# Reading an antibody interface on a Gfa-like protein

The target is a Gfa-like protein from Myxococcota, and the sequence shown may be one domain of it.

Target sequence: MIAGGCLCGAVRYELRGASTSVTYCHCSMCRRWHGHLGAYAAVDRADFVLTEQRCLKWYVSSPTVRRGFCAECGSSLFFDQADLPKIAFCVGTLDEPTNLQSKAHIFVASKGDYYAVADDGLLRFDDSP

The binder is an antibody Fv, numbered sequentially along each chain.

Starting design: VH: QVQLQESGPGLVAPSQSLSITCTVSGFSLTSHSVNWVRQPPGKGLEWLGMIYSKGYTAYNSALKSRLSISKDNSKSQVFLKMNSLHTDDTARYYCARIGNWSLAYWGQGTTLTVSS VL: DIVLTQSPASLSASVGETVTITCRASGNIQNVLAWYQQKQGKSPQLLVYYASNLEDGVPSRFSGSGSGTQYSLKINSLQPDDFGSYYCQHINQLPYTFGGGTKLEIK

Predicted complex (target, then binder):
Amino acid sequence: MIAGGCLCGAVRYELRGASTSVTYCHCSMCRRWHGHLGAYAAVDRADFVLTEQRCLKWYVSSPTVRRGFCAECGSSLFFDQADLPKIAFCVGTLDEPTNLQSKAHIFVASKGDYYAVADDGLLRFDDSP
Amino acid sequence: QVQLQESGPGLVAPSQSLSITCTVSGFSLTSHSVNWVRQPPGKGLEWLGMIYSKGYTAYNSALKSRLSISKDNSKSQVFLKMNSLHTDDTARYYCARIGNWSLAYWGQGTTLTVSS
Amino acid sequence: DIVLTQSPASLSASVGETVTITCRASGNIQNVLAWYQQKQGKSPQLLVYYASNLEDGVPSRFSGSGSGTQYSLKINSLQPDDFGSYYCQHINQLPYTFGGGTKLEIK
């Protein structure tokens, strides 16, 4: 259906089902992981298929969360929380066209001090919805 | 303290239905999933299924037609129901919660005997 | 479904010995492999998570290793309290599955 991957191609994936809308996460962990806010969508785990995983590596960031990245080029790719039925992916790693729509900003109370959130009409949550 | 405690009927006749309750404390069912595992006497562990915080369920494919997992968030209770019991369903039944990318927290288990 | 094959199925050893139990997965489980100890009549107790991390309170004589499809649990200098059953398990993908178990008995 929709495919994506890291900058160098050593990690590739396919989404074989419906994605959620795009959510922007402003929390401090996302900012440290991405060098700015993160843009995520998610699919049911059954619809997520790794097609190339040669350089896929996981950083376990909490007791239930791991973050997937390419060990060769450094691209941030996946957010995986064991306690959820969906896996999240960084939408910037999708091949275009994505046909996805933005819906919300989360953890806005934790945003960095160096930027403003645009008046874009999206939902805003100080923490999670 | 994360705690899980199973309670069930103990003895049930074949062809009847099972209902086992897992009562949890030290965490909220609105933020964590709960898993069910069983162990027949002298045998290994078998994952039965789980319920996610949002209410979605997943089941062991071999048992899916007979299993139902539900919960009551306000009572901190998760329910395992199994229909059409066989003597092979005799086992110790556990509820467990994920932590550290594994089943880190287990109840003490409750024994179900399926016998005439 | 991922099948986890444990070996050996049973093992006899003396206090002070070092033993290794293996777990082979039928597909890549990306290090999401746990080891449990189960004493007779008790619930399983987590020893090792994510292939190689010791759960809090587990003695350092236990260690886990491996990646991809091959994993091991090593117990150095066995103590009397270490005898019992050991299981590997993964939660990398649904359904979650356990290995068949290894019974570690005192020689």

Nothing here is tested in an assay: all structures and effects on binding are a model's predictions.

The site combines strands and loops. At the start, the heavy chain meets the target loop from A82 to P85, while heavy-chain W101 lies against target T64, V65, R66, D80 and A82. The light chain reaches target Q53, W58, V60 and R66. Each candidate is built on and compared with the template, the best design so far.

## 1. Heavy-chain position 32

We begin with H to K at position 32, in heavy-chain CDR-H1, where the histidine only grazes target D83. Seemingly, the candidate's predicted affinity is higher than the template's.

The lysine lightly touches target T64 and D83. A positive charge near the aspartate may help, although no salt bridge appears. This candidate becomes the template.

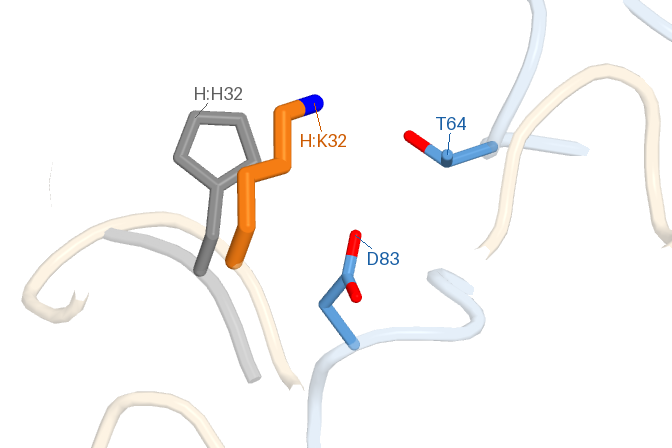
Heavy-chain H to K at position 32 beside target T64 and D83, with the old side chain gray, the new one orange and target residues blue. The close-ups each come from a single predicted structure, whose polar contacts are dashed; only those that persist from model to model count as bonds in the text.

## 2. Heavy-chain positions 52 and 98

This candidate combines Y to I at position 52 with I to A at position 98. Heavy-chain Y52, in CDR-H2, rests against target D83, L84 and P85, and I98, in CDR-H3, against target A82. The binder bearing both is predicted to stick far worse than the template.

No reliable binding arrangement emerges. Shrinking both side chains plausibly removes support from the target loop, but we cannot divide the blame. Neither substitution is kept.

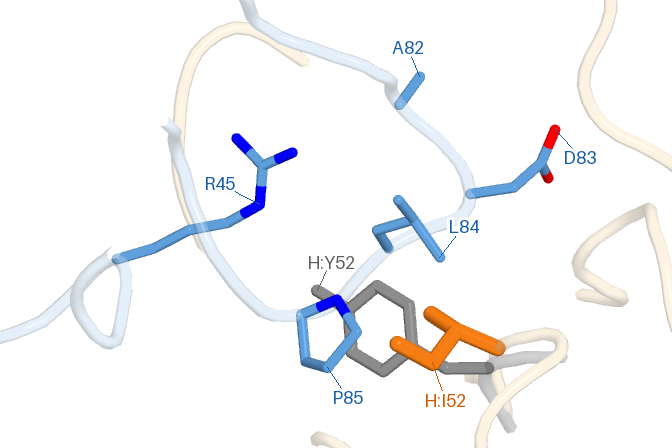
Heavy-chain Y to I at position 52, laid onto the template's pose, with target R45 and A82 to P85.

## 3. Light-chain position 96

Next comes Y to F at position 96, in light-chain CDR-L3, where the tyrosine just brushes target A82. Predicted binding goes down.

The phenylalanine makes no consistent target contact. Only a hydroxyl is removed, so that group may help at the edge of the interface or steady the binder's own loops. Y96 stays.

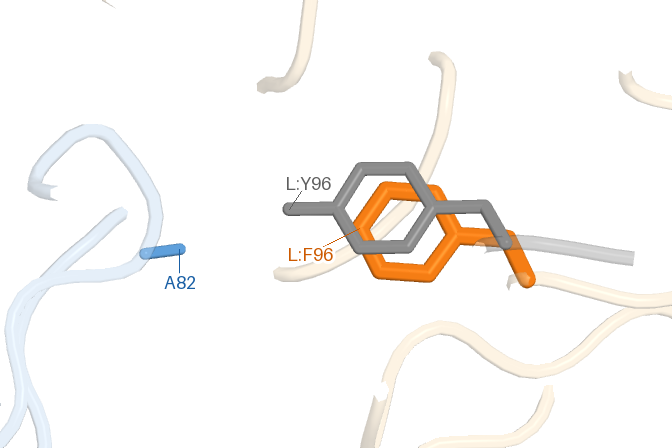
Light-chain Y to F at position 96, with target A82.

## 4. Heavy-chain position 52

Here the substitution is Y to Q at position 52, replacing the heavy-chain ring that covers target D83, L84 and P85. The candidate shows a large loss in computed affinity.

The model cannot place it on the target with confidence. A flexible, polar glutamine probably cannot supply the flat surface that leucine and proline pack well against. The template is unchanged.

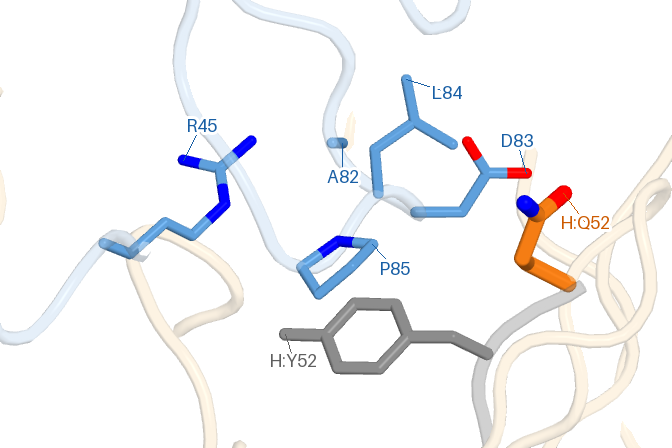
Heavy-chain Y to Q at position 52, with target R45 and A82 to P85.

## 5. Heavy-chain positions 31 and 98

This candidate pairs S to T at position 31 with I to F at position 98. Heavy-chain S31 skims target D83, and I98 sits against target A82. Its modelled affinity appears about the same as the template's.

The threonine still skims D83, and the phenylalanine still covers A82. The extra bulk seems tolerated without finding new partners, although opposing effects could cancel. Neither substitution is carried forward.

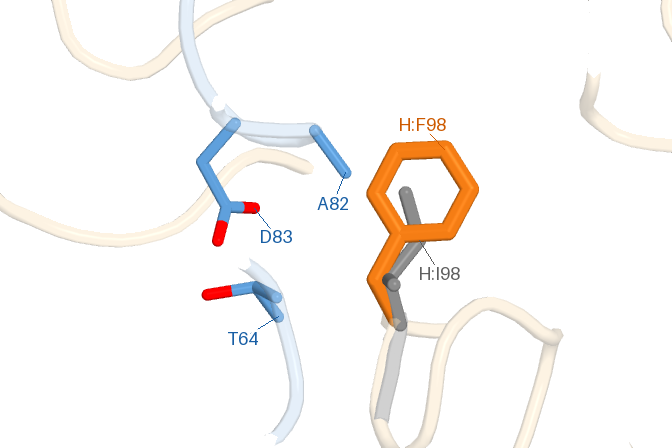
Heavy-chain I to F at position 98, with target T64, A82 and D83.

## 6. Light-chain position 50

Now consider Y to K at position 50, in light-chain CDR-L2, where the tyrosine leans on target V60. This binder is expected to stick about as well as the template.

The lysine also leans on V60, and heavy-chain W101 gains a contact with that valine. The hydrocarbon stretch of lysine may stand in for the ring. The template keeps Y50.

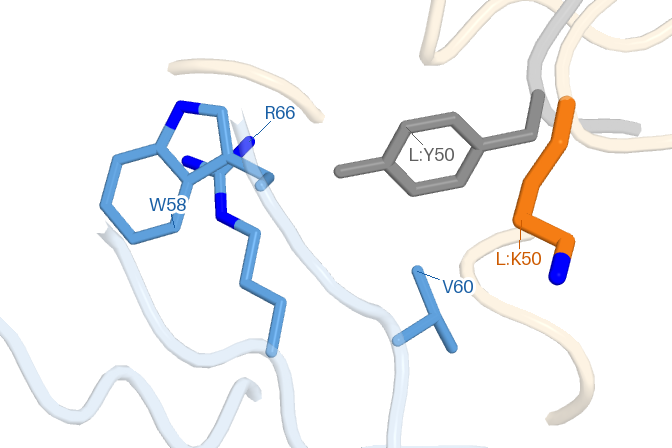
Light-chain Y to K at position 50, with target W58, V60 and R66.

## 7. Heavy-chain position 56

The substitution is Y to D at position 56, in heavy-chain CDR-H2, where the tyrosine lies against target P85. Predicted binding goes up.

The aspartate keeps that contact, and its neighbors gain new ones. Heavy-chain S53 hydrogen-bonds to the backbone of target D83, including a backbone-to-backbone bond, and heavy-chain K54 packs against target L84. A smaller side chain may let CDR-H2 settle closer to the target loop. This candidate becomes the template.

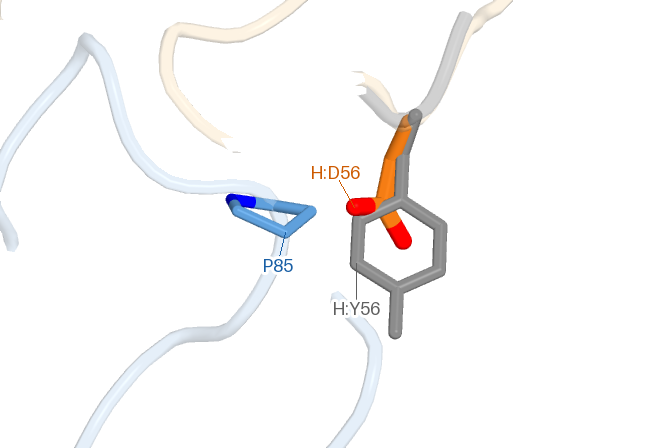
Heavy-chain Y to D at position 56, with target P85.

## 8. Light-chain position 96

We turn to Y to N at position 96, replacing the light-chain tyrosine that faintly touches target A82. The model predicts a large loss in affinity.

The asparagine has no lasting target contact. Heavy-chain S33 and S53 each lose a hydrogen bond to target D83, and light-chain N92 loses its backbone bond to target R66. Since phenylalanine costs less, the ring and hydroxyl may both help hold the two chains in position. Y96 is retained.

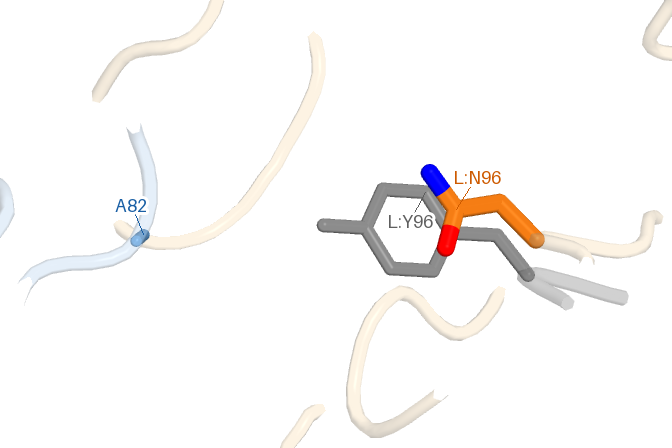
Light-chain Y to N at position 96, with target A82.

## 9. Heavy-chain positions 52 and 98

This candidate carries Y to D at position 52 and I to N at position 98. Together, the old heavy-chain residues cover target A82 to P85. Its computed affinity comes out far lower than the template's.

No dependable pose is found. Both packing side chains become small and polar, and the new aspartate might repel target D83. The separate effects are unknown, and both substitutions are dropped.

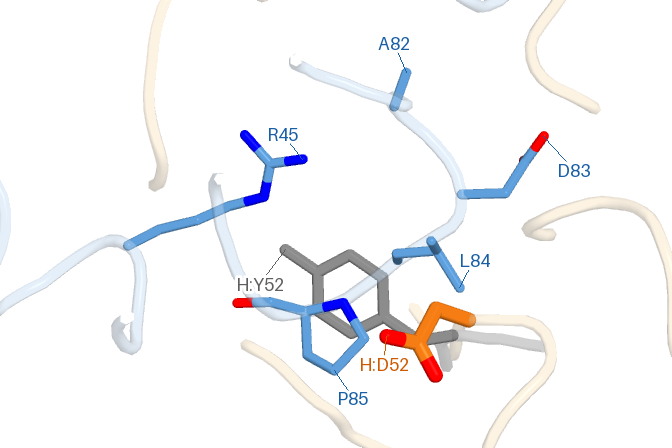
Heavy-chain Y to D at position 52, laid onto the template's pose, with target R45 and A82 to P85.

## 10. Heavy-chain position 56

Next is D to G at position 56, where the heavy-chain aspartate rests on target P85. The binder bearing glycine is predicted to stick far worse than the template.

The glycine makes no steady contact. Heavy-chain S33 loses its hydrogen bonds to target D83, and S53 loses its backbone-to-backbone bond, although light-chain Y50 gains a hydrogen bond to target R66. Smaller is evidently not enough: glycine leaves nothing to meet P85 and may loosen the loop. D56 stays.

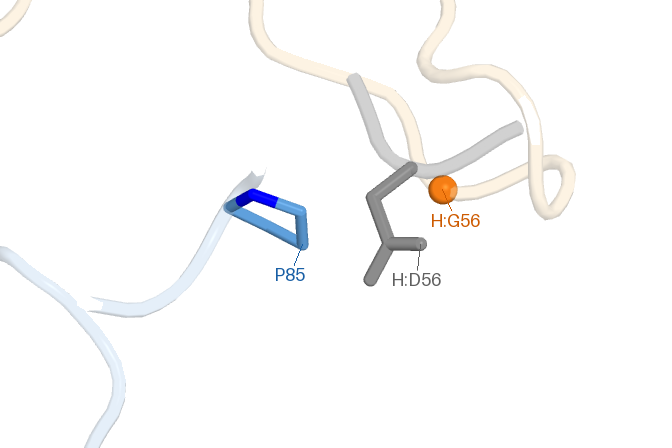
Heavy-chain D to G at position 56, with target P85.

## 11. Heavy-chain position 52

Here we have Y to K at position 52, again replacing the heavy-chain ring over target D83, L84 and P85. Predicted binding falls sharply.

The model finds no trustworthy placement. Although the target has an aspartate here, a positive charge apparently cannot make up for the ring's shape and packing. The substitution is discarded.

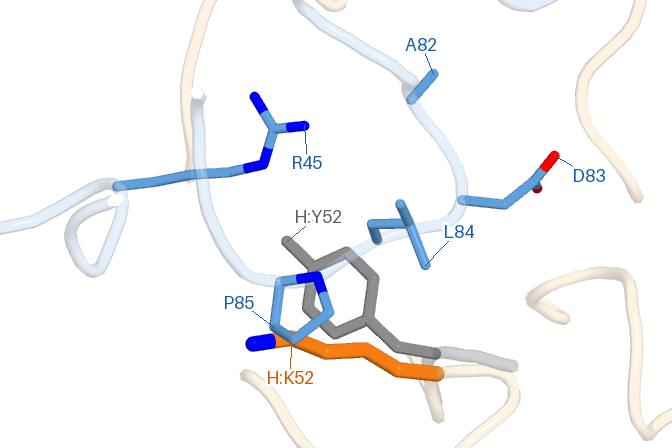
Heavy-chain Y to K at position 52, laid onto the template's pose, with target R45 and A82 to P85.

## 12. Heavy-chain position 52 and light-chain position 30

This candidate joins heavy-chain Y to F at position 52 with light-chain Q to N at position 30. Y52 covers target D83, L84 and P85. Q30, in CDR-L1, hydrogen-bonds to target Q53 and W58 and also packs against W58. The pair gives a gain in modelled affinity.

The phenylalanine keeps the tyrosine's packing partners, suggesting that the ring matters and the hydroxyl is dispensable. The asparagine loses the hydrogen bonds but stays against W58, and heavy-chain K54 now also reaches target P85. Neither substitution can be credited alone, and both enter the template.

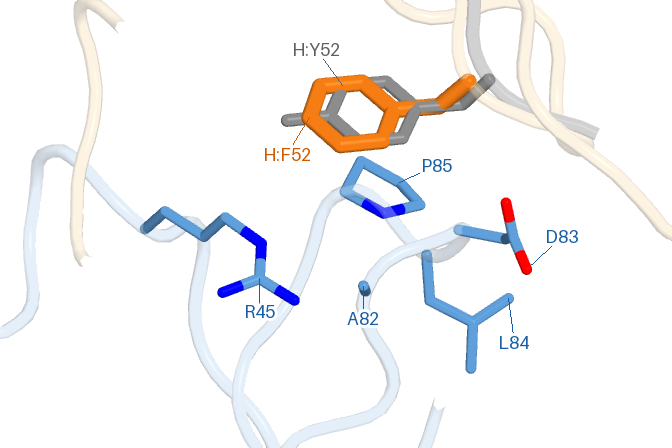
Heavy-chain Y to F at position 52, with target R45 and A82 to P85.

## 13. Light-chain position 93

The substitution is Q to F at position 93, in light-chain CDR-L3, where the glutamine has no regular target contact. Predicted affinity seems about level with the template's.

The phenylalanine reaches target F48 and L50. This is a sensible hydrophobic match, and the contacts do not explain why it brings no gain. Q93 remains.

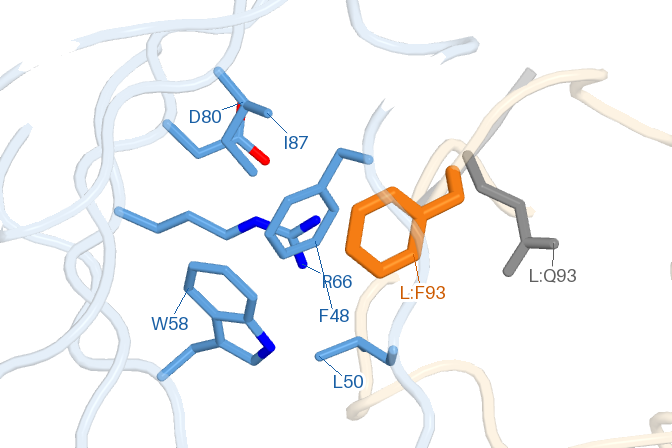
Light-chain Q to F at position 93, with target residues including F48, L50 and W58.

## 14. Heavy-chain position 53

Now take S to T at position 53, where the heavy-chain serine bonds to the backbone of target D83 through both its backbone and its side chain. This binder is computed to stick about as well as the template.

The threonine keeps the backbone bond and trades the other for packing on D83. Light-chain L94 gains contact with target R45, while heavy-chain K54 leaves target L84 and P85. These changes may simply balance. S53 stays.

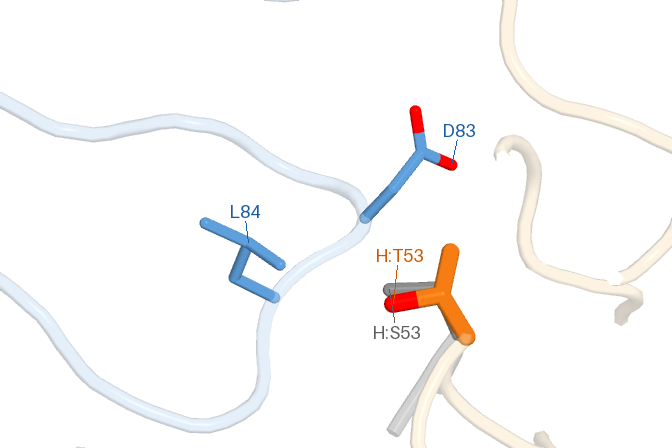
Heavy-chain S to T at position 53, with target D83 and L84.

## 15. Light-chain position 30

The substitution is N to R at position 30, where the light-chain asparagine lies against target W58. Predicted binding drops steeply.

The arginine keeps that contact and both packs against and hydrogen-bonds to target Q53, while heavy-chain K54 loses target P85. The local contacts do not account for the drop, though a long, charged side chain may shift the binder's seating. The template keeps N30.

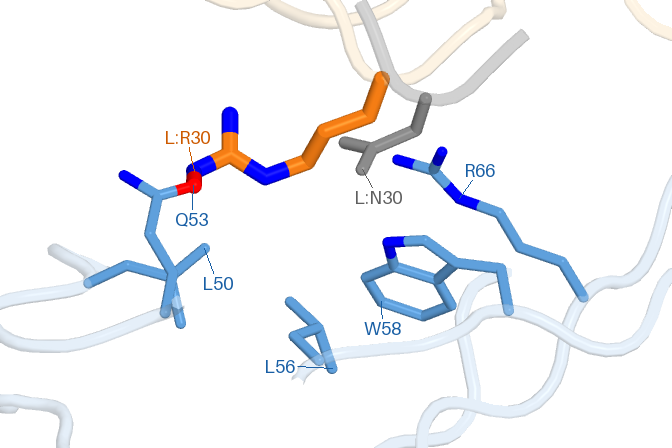
Light-chain N to R at position 30, with target residues including Q53, W58 and R66.

## What this target wants from a binder

The best design is candidate 12. It carries heavy-chain H to K at position 32, Y to F at position 52 and Y to D at position 56, plus light-chain Q to N at position 30. It is predicted to bind far better than the start, and its interface is modelled with confidence.

Final design: VH: QVQLQESGPGLVAPSQSLSITCTVSGFSLTSKSVNWVRQPPGKGLEWLGMIFSKGDTAYNSALKSRLSISKDNSKSQVFLKMNSLHTDDTARYYCARIGNWSLAYWGQGTTLTVSS VL: DIVLTQSPASLSASVGETVTITCRASGNINNVLAWYQQKQGKSPQLLVYYASNLEDGVPSRFSGSGSGTQYSLKINSLQPDDFGSYYCQHINQLPYTFGGGTKLEIK

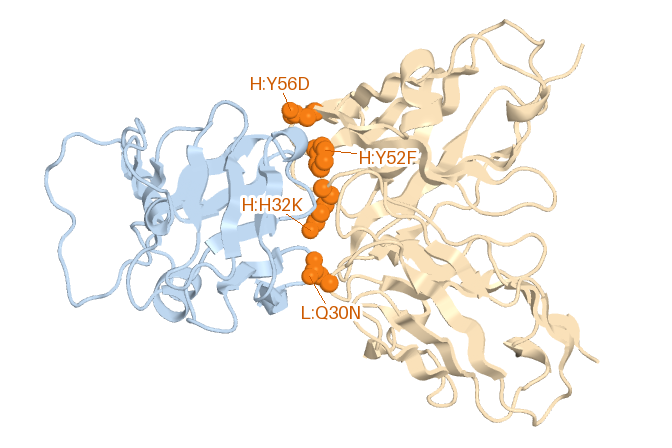
The final complex, with the target pale blue, the binder pale orange and side chains that differ from the start as orange spheres.

The predictions favor a close grip on the target loop from A82 to P85. On the heavy chain, that means an aromatic ring at position 52, hydrogen bonds from S33 and S53 to target D83, lysine at 32, and a hydrophobic side chain at 98 against target A82. At heavy-chain position 56 they favor aspartate over tyrosine or glycine, even though it ends up near the like charge of target D44.

Heavy-chain N100 and W101 make backbone bonds to target P63, W101 packs broadly beside it, and light-chain N92 bonds to target R66. These residues are never varied, so their importance is inferred from the structure alone. Elsewhere on the light chain, the predictions favor tyrosine at 96 and a modest amide at 30 against target W58, while 50 and 93 tolerate the changes tried.

They argue against non-aromatic residues at heavy-chain 52, glycine at heavy-chain 56, arginine at light-chain 30 and replacing light-chain Y96, however slight its own contact looks.